# Varying the interface of a helical minibinder against a bacterial phosphatase

The starting design was a 63-residue minibinder that laid two helices against serine/threonine-specific protein phosphatase 2 from Gammaproteobacteria. All structures and binding outcomes described here came from computation, and none was measured.

Target sequence: MPSVPKLKVLNVEHYRNIFFCGDIHGRFDLLEQALHTRQFDPSSDLLVLVGDLIDRGDHCPQVVDFVLEGLERKYIAMVTGNHDHYPVGDYNYWMQNDGDWFDRLKAFNRDEANTVLTKLHHLAAEPLALELITSDLRIGVVHGDVPENCWQRLRNLANDTELSNQTEKNAAGEPRWQRCLLSGRGILKAKQLNDLARLRVSNIDYVVSGHVVVRTPEYISNRVYIDTGAYYTHRLTVISLPELLAGFNAATANLA

Starting binder sequence: MTEEEKVEDFFLEIIFSLAEIRDKLEKIYKKTGSKEAKKLIEIVQKIEDKVFDAKKASTKFFD

The predicted pose of the binder on its target:
């Protein structure tokens, strides 16, 4: 089976409404509530997920089923987060990082657990990054960070296997640029150094990220962080494209 | 797990407990209209805000 590209470019001009959703972590109840409040219409709208669908919350299988259906019917697009990859990696590492819901499912019904695991393998194959094309804008989506804060570098790495193979790898053989996309926390370093300008990503208009829990959507340079910690806070952020653009405009006006 | 991730997890567990309290109070308020429940919800939200402020500030201590 051919692999899904690490960076997927998607023209989204034909959707009536586009929504971006923060980390879900098994909170299907909050997702359903948010989509109902937004009057999300699967026949005309797109829901863009920043990853981390599973672990922690009580409804991981339901999130998995909902997302797989939306991917198939093209009303969901997603990037994977670090938790979405744990099931296809080291099992013990996953269990140490909130995978215990799956261990309980396996103990309860091994056949159902095997079915869910197959579905998790399908989700783990989704891209590490999205580039969404509207008539006026290119909007990047990543779970964590962008390598070197340069979207053109990301395009090059994703489209050139030889270039990618020449990059640094961690001890587990994972390319650092891919780990950056999945689990990078550069916003913490930027705040520590009081140097928020370093978060700007070149060669893209805006970047939407999750992973680092913020109280409310946080706009810094051309990035927005929308993980409001649904599992921890009981508040899942679902934000429309017009609201996202208004947030960037407001952030720019404050700097001016 | 890095030191930054351990500190993050510490604050998030506090936030989790506060949100569980707020959720129970919101159910009481929805069911009864209690002014006391509404006041307690606002107090919990203020504590949540302070914990998030502390979490944000803690990133300056890992240098």

Along the binder's first helix, Leu12, Ile15, Phe16, Ala19, Glu20 and Asp23 covered the target stretch from Tyr231 to His234, and Glu26 formed a salt bridge with target Arg235. On the second helix, Phe52 lay against target Val213, Val214, Arg215 and Thr233, while the binder's C-terminal end reached a target helix carrying Leu188, Lys191 and Gln192.

Each variant was made from the best design so far, called the template, and compared with it.

## 1. L12M/K55L

Binder Leu12 rested against target Val213 and Tyr232, and binder Lys55 hydrogen-bonded to the Val213 backbone. Changing them to methionine and leucine was predicted to be damaging. The variant could not be placed reliably on the target, so its contacts were unknown. A leucine side chain cannot donate lysine's hydrogen bond, but neither mutation could be blamed individually.

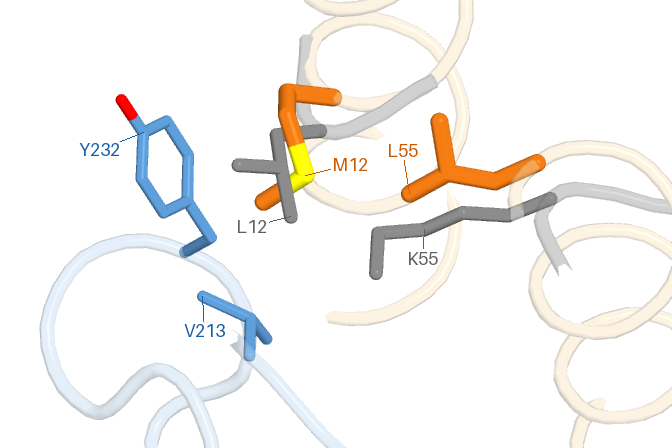
L12M/K55L near target Val213 and Tyr232, with old side chains in gray, new ones in orange and target residues in blue. In every panel, a dashed line is a polar contact in that particular model; the text goes by what most predictions agree on, which may be fewer bonds.

## 2. D49E

Asp49, on the binder's second helix, formed a salt bridge with target Arg215. Glutamate, which keeps the charge and adds a methylene group, was predicted to be damaging. No dependable binding geometry emerged. In this template, the longer side chain may have positioned its charge less well.

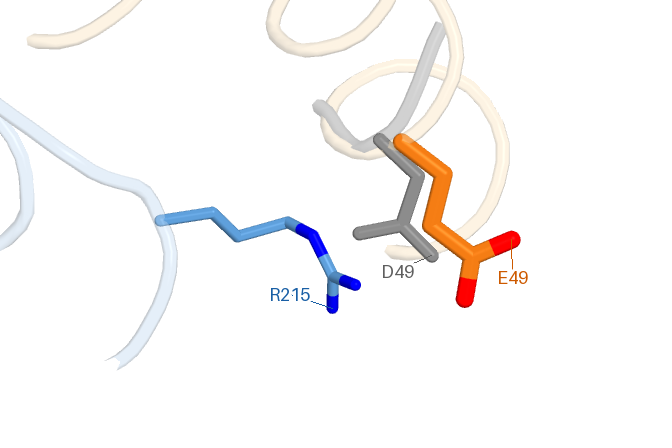
D49E beside target Arg215, with the variant laid onto the template's pose.

## 3. E8K/T59S

Binder Glu8 only grazed target Arg185, Leu188, Val212 and Val213, while binder Thr59 leaned on Leu188. Lysine and serine in their places were predicted to be damaging, and the bound arrangement became uncertain. A positive charge near Arg185 could have been repelled, and losing threonine's methyl group could have loosened the contact with Leu188.

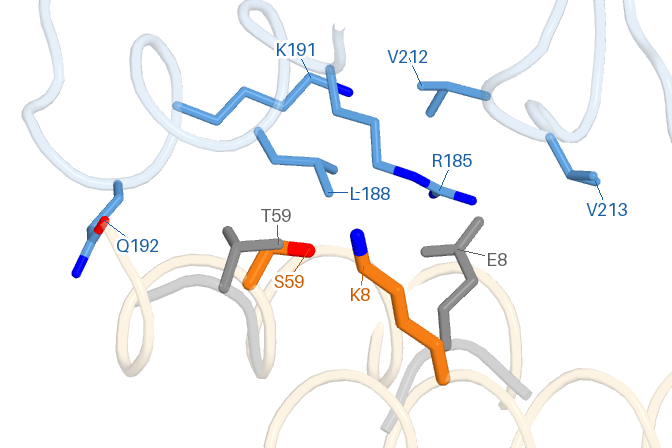
E8K/T59S overlaid on the template's pose, with target Arg185, Leu188, Lys191, Gln192, Val212 and Val213.

## 4. L12G

This mutation removed the binder side chain that contacted target Val213 and Tyr232. It was predicted to be damaging, with no clear placement of the binder. Glycine probably left that hydrophobic patch uncovered, and its flexibility may also have weakened the first helix.

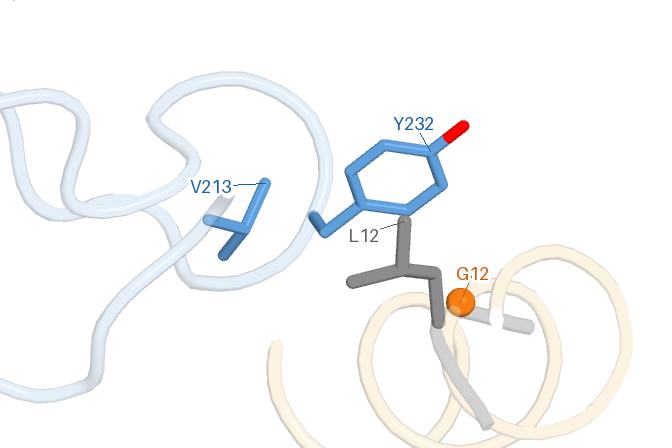
L12G superimposed on the template's pose, next to target Val213 and Tyr232.

## 5. D49G/T59I

Binder Asp49, the partner of target Arg215, became glycine, and binder Thr59, against target Leu188, became isoleucine. Together the mutations were predicted to be damaging. The modelled complex was too uncertain to read. Glycine gives up both charge and helix stability, a plausible cost, although the bulkier isoleucine may also have contributed.

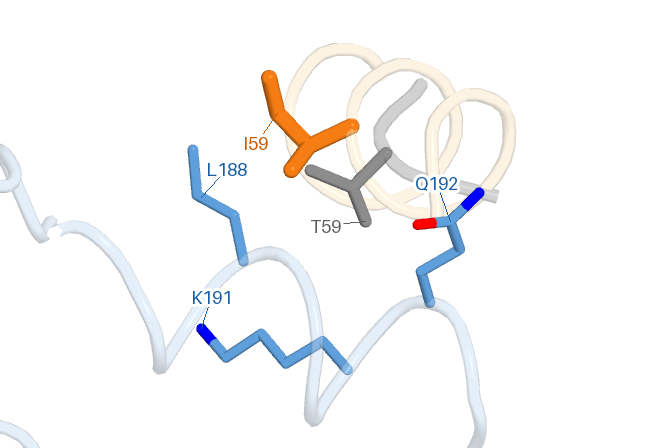
T59I laid onto the template's pose, with target Leu188, Lys191 and Gln192.

## 6. L12Y/F62Y

Tyrosine replaced both binder Leu12, which touched target Val213 and Tyr232, and binder Phe62, a loop residue whose backbone hydrogen-bonded to target Gln192. The pair was predicted to be damaging and gave no trustworthy pose. Because a backbone bond needs no particular side chain, crowding at position 12 seemed the likelier cause, though it was not isolated.

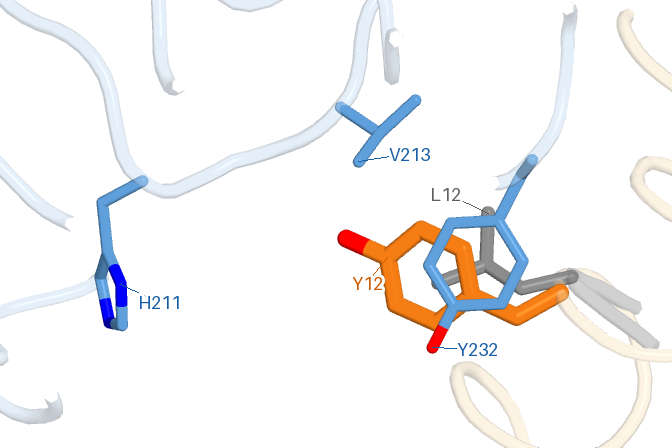
L12Y on the template's pose, among target His211, Val213 and Tyr232.

## 7. E5W

Glu5, early in the binder's first helix, made only glancing contact with target Arg185. Tryptophan here was predicted to be damaging, and the binder's position was left unresolved. So faint a contact explained little, although the acid may have offered some longer-range attraction to the arginine.

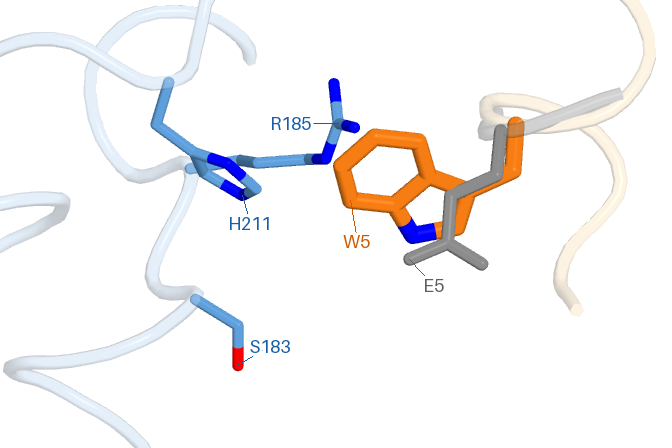
E5W overlaid on the template's pose, near target Ser183, Arg185 and His211.

## 8. E8Q/L12I

Binder Glu8, at the fringe of target Arg185, Leu188, Val212 and Val213, became neutral glutamine, and binder Leu12, against Val213 and Tyr232, became its isomer isoleucine. The combination was predicted to be damaging, so the starting design remained the template. No contacts could be assigned reliably. Either the lost charge or isoleucine's branching close to the backbone could have been responsible.

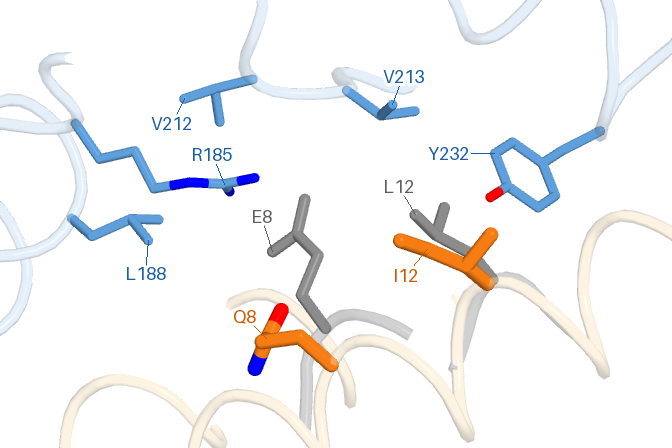
E8Q/L12I superimposed on the template's pose, with target Arg185, Leu188, Val212, Val213 and Tyr232.

## 9. F16H

Phe16, in the binder's first helix, lay against target Tyr231 and Tyr232. Histidine in its place was predicted to be strongly advantageous, and this variant became the template.

His16 contacted the same tyrosines. Elsewhere, binder Ile15 gained contact with target Thr233, and binder Glu48 formed a salt bridge with target Arg235. The smaller, more polar ring may have preserved aromatic packing while letting both helices settle more favorably. A mutation can thus keep its own partners while contacts change some distance away.

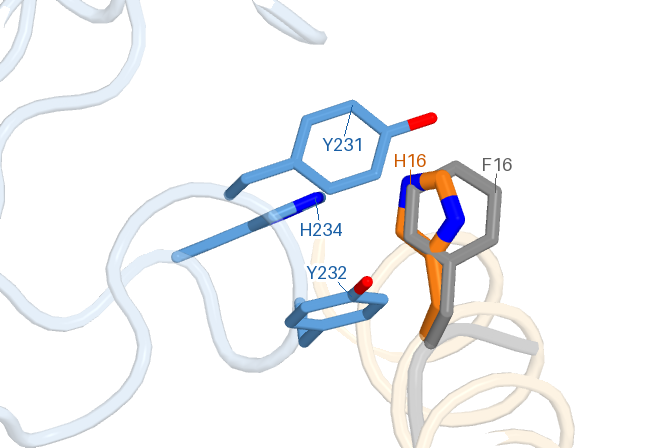
F16H with target Tyr231, Tyr232 and His234.

## 10. A19N

Binder Ala19, one helical turn beyond His16, sat against target Thr233 and His234. Asparagine was predicted to be severely damaging, leaving no well-defined complex. The helix probably approached the target so closely here that there was room for little more than a methyl group.

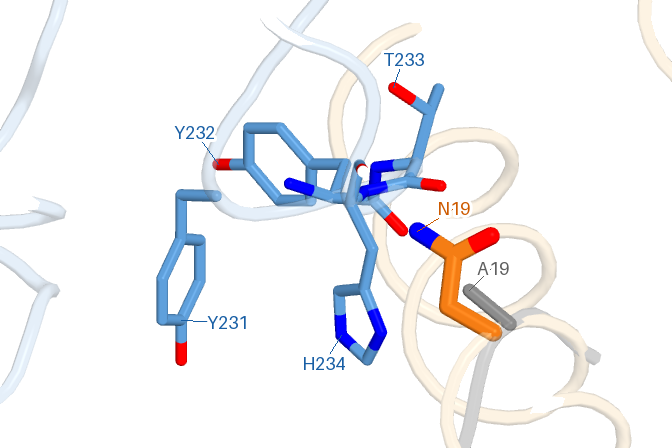
A19N laid onto the template's pose, facing target Tyr231, Tyr232, Thr233 and His234.

## 11. A19L/E48D

Leucine replaced binder Ala19 against target Thr233 and His234, and aspartate shortened binder Glu48, the partner of target Arg235. This variant was also predicted to be severely damaging, and its docking was uncertain. The shared outcome of polar asparagine and nonpolar leucine suggested a size limit at position 19, although the shorter acid may have added to the cost.

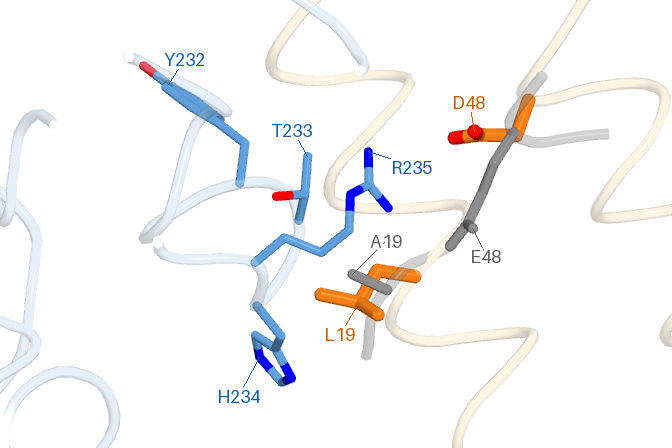
A19L/E48D with target Tyr232, Thr233, His234 and Arg235.

## 12. Q45D

Gln45, on the binder's second helix, just brushed target Arg235. Its mutation to aspartate was predicted to be advantageous, and Q45D joined F16H in the template.

Asp45 held no consistent contact with the target. Binder Glu4 came to rest on target Leu188, while binder Arg22 lost both its hydrogen bond to the target Thr233 backbone and its unfavorable proximity to Arg235. Direct contacts at position 45 did not explain the gain, but added negative charge may have suited a surface bearing Arg215 and Arg235.

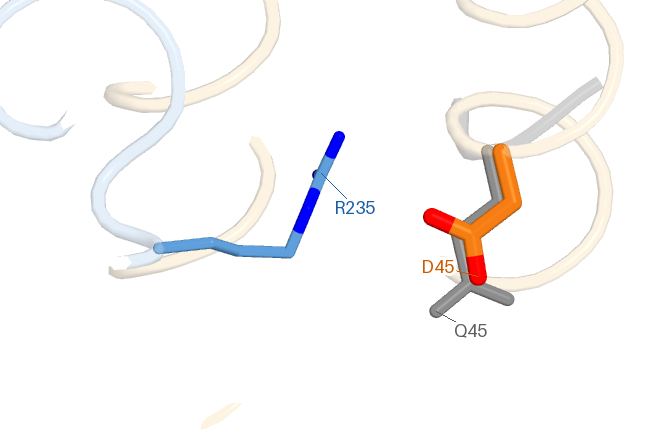
Q45D near target Arg235.

## 13. D49E/K55M

Binder Asp49, salt-bridged to target Arg215, became glutamate, and binder Lys55, hydrogen-bonded to the target Val213 backbone, became methionine. The pair was predicted to be advantageous, and both mutations were carried forward.

Glu49 now lay against Arg215 without the salt bridge, and Met55 scarcely reached Val213. Arg215 instead gained a salt bridge with binder Glu48 and a hydrogen bond with the backbone of binder Asp45. Binder Glu8 paired with target Arg185, while binder Glu4 left Leu188. These rearranged polar contacts plausibly outweighed the lost ones. Since D49E alone had been predicted to be damaging in the starting design, the difference could have come from K55M, the altered template or both.

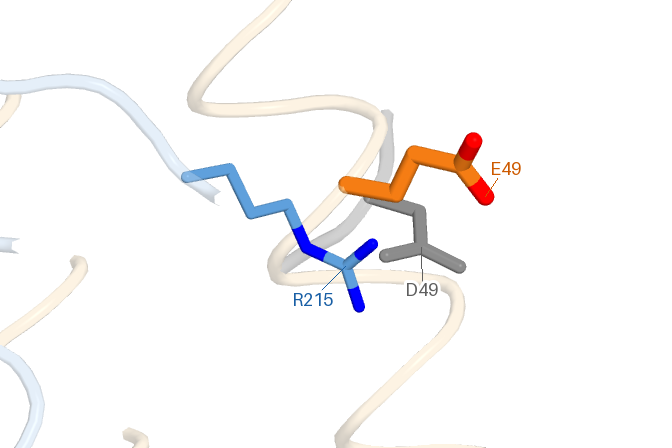
D49E beside target Arg215.

## 14. D45A

Binder Asp45 hydrogen-bonded through its backbone to target Arg215. Trimming it to alanine was predicted to be damaging, and the template was kept.

Ala45 had no lasting target contact, and Arg215 switched its salt bridge from binder Glu48 to Glu49. Binder Arg22 regained its bond to target Thr233 but again sat near the like-charged Arg235. This mirrored variant 12 and suggested that an acid at position 45 helped organize the neighboring charges.

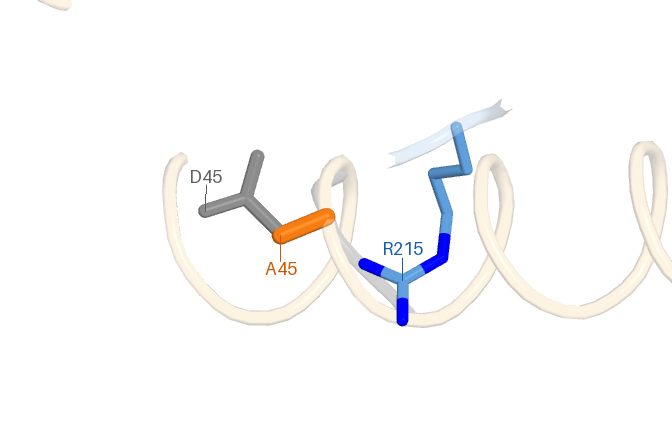
D45A next to target Arg215.

## 15. E8Y

In the template, binder Glu8 formed a salt bridge with target Arg185. Tyrosine at this position was predicted to be damaging and was not retained. Tyr8 hydrogen-bonded to the backbone of target Val213, which apparently did not make up for the lost charge pair.

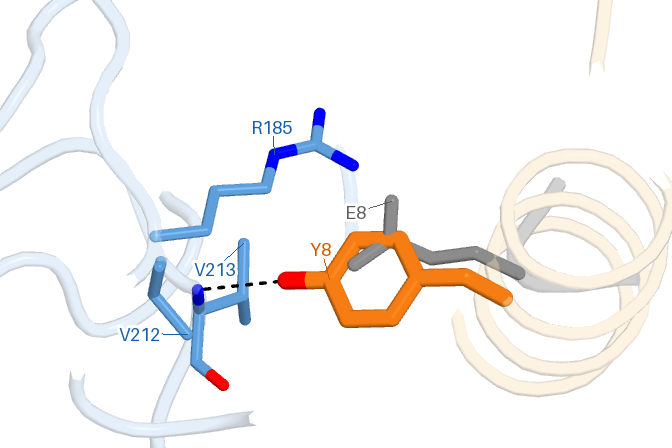
E8Y with target Arg185, Val212 and Val213.

## The best design and what the target favored

Variant 13, carrying F16H/Q45D/D49E/K55M relative to the start, ranked highest. It was predicted to bind far better than the starting design, and its interface was modelled with confidence.

Final binder sequence: MTEEEKVEDFFLEIIHSLAEIRDKLEKIYKKTGSKEAKKLIEIVDKIEEKVFDAMKASTKFFD

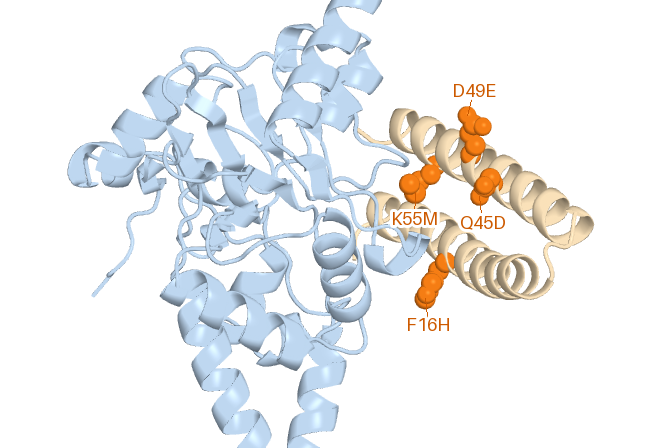
The whole final complex, with the target in pale blue, the binder in pale orange and side chains that differ from the start as orange spheres.

The predictions favored a closely fitted core over target Val213 to Arg215 and Tyr231 to His234. On the binder, that meant leucine at 12, histidine rather than phenylalanine at 16, and a small alanine at 19. Binder Ile15 and Phe52 added hydrophobic packing, and Glu20 and Asp23 met target His234, although these positions were never varied.

Around that core, the predictions favored binder acids facing the target's arginines: Glu8 for Arg185, Glu48 for Arg215 and Arg235, and Asp45 nearby. Glu49 and Met55 were supported only as a pair, in a template already holding His16 and Asp45. The changes to avoid were enlarging position 19 above all, then replacing Leu12 or removing the negative charge at position 5, 8 or 45.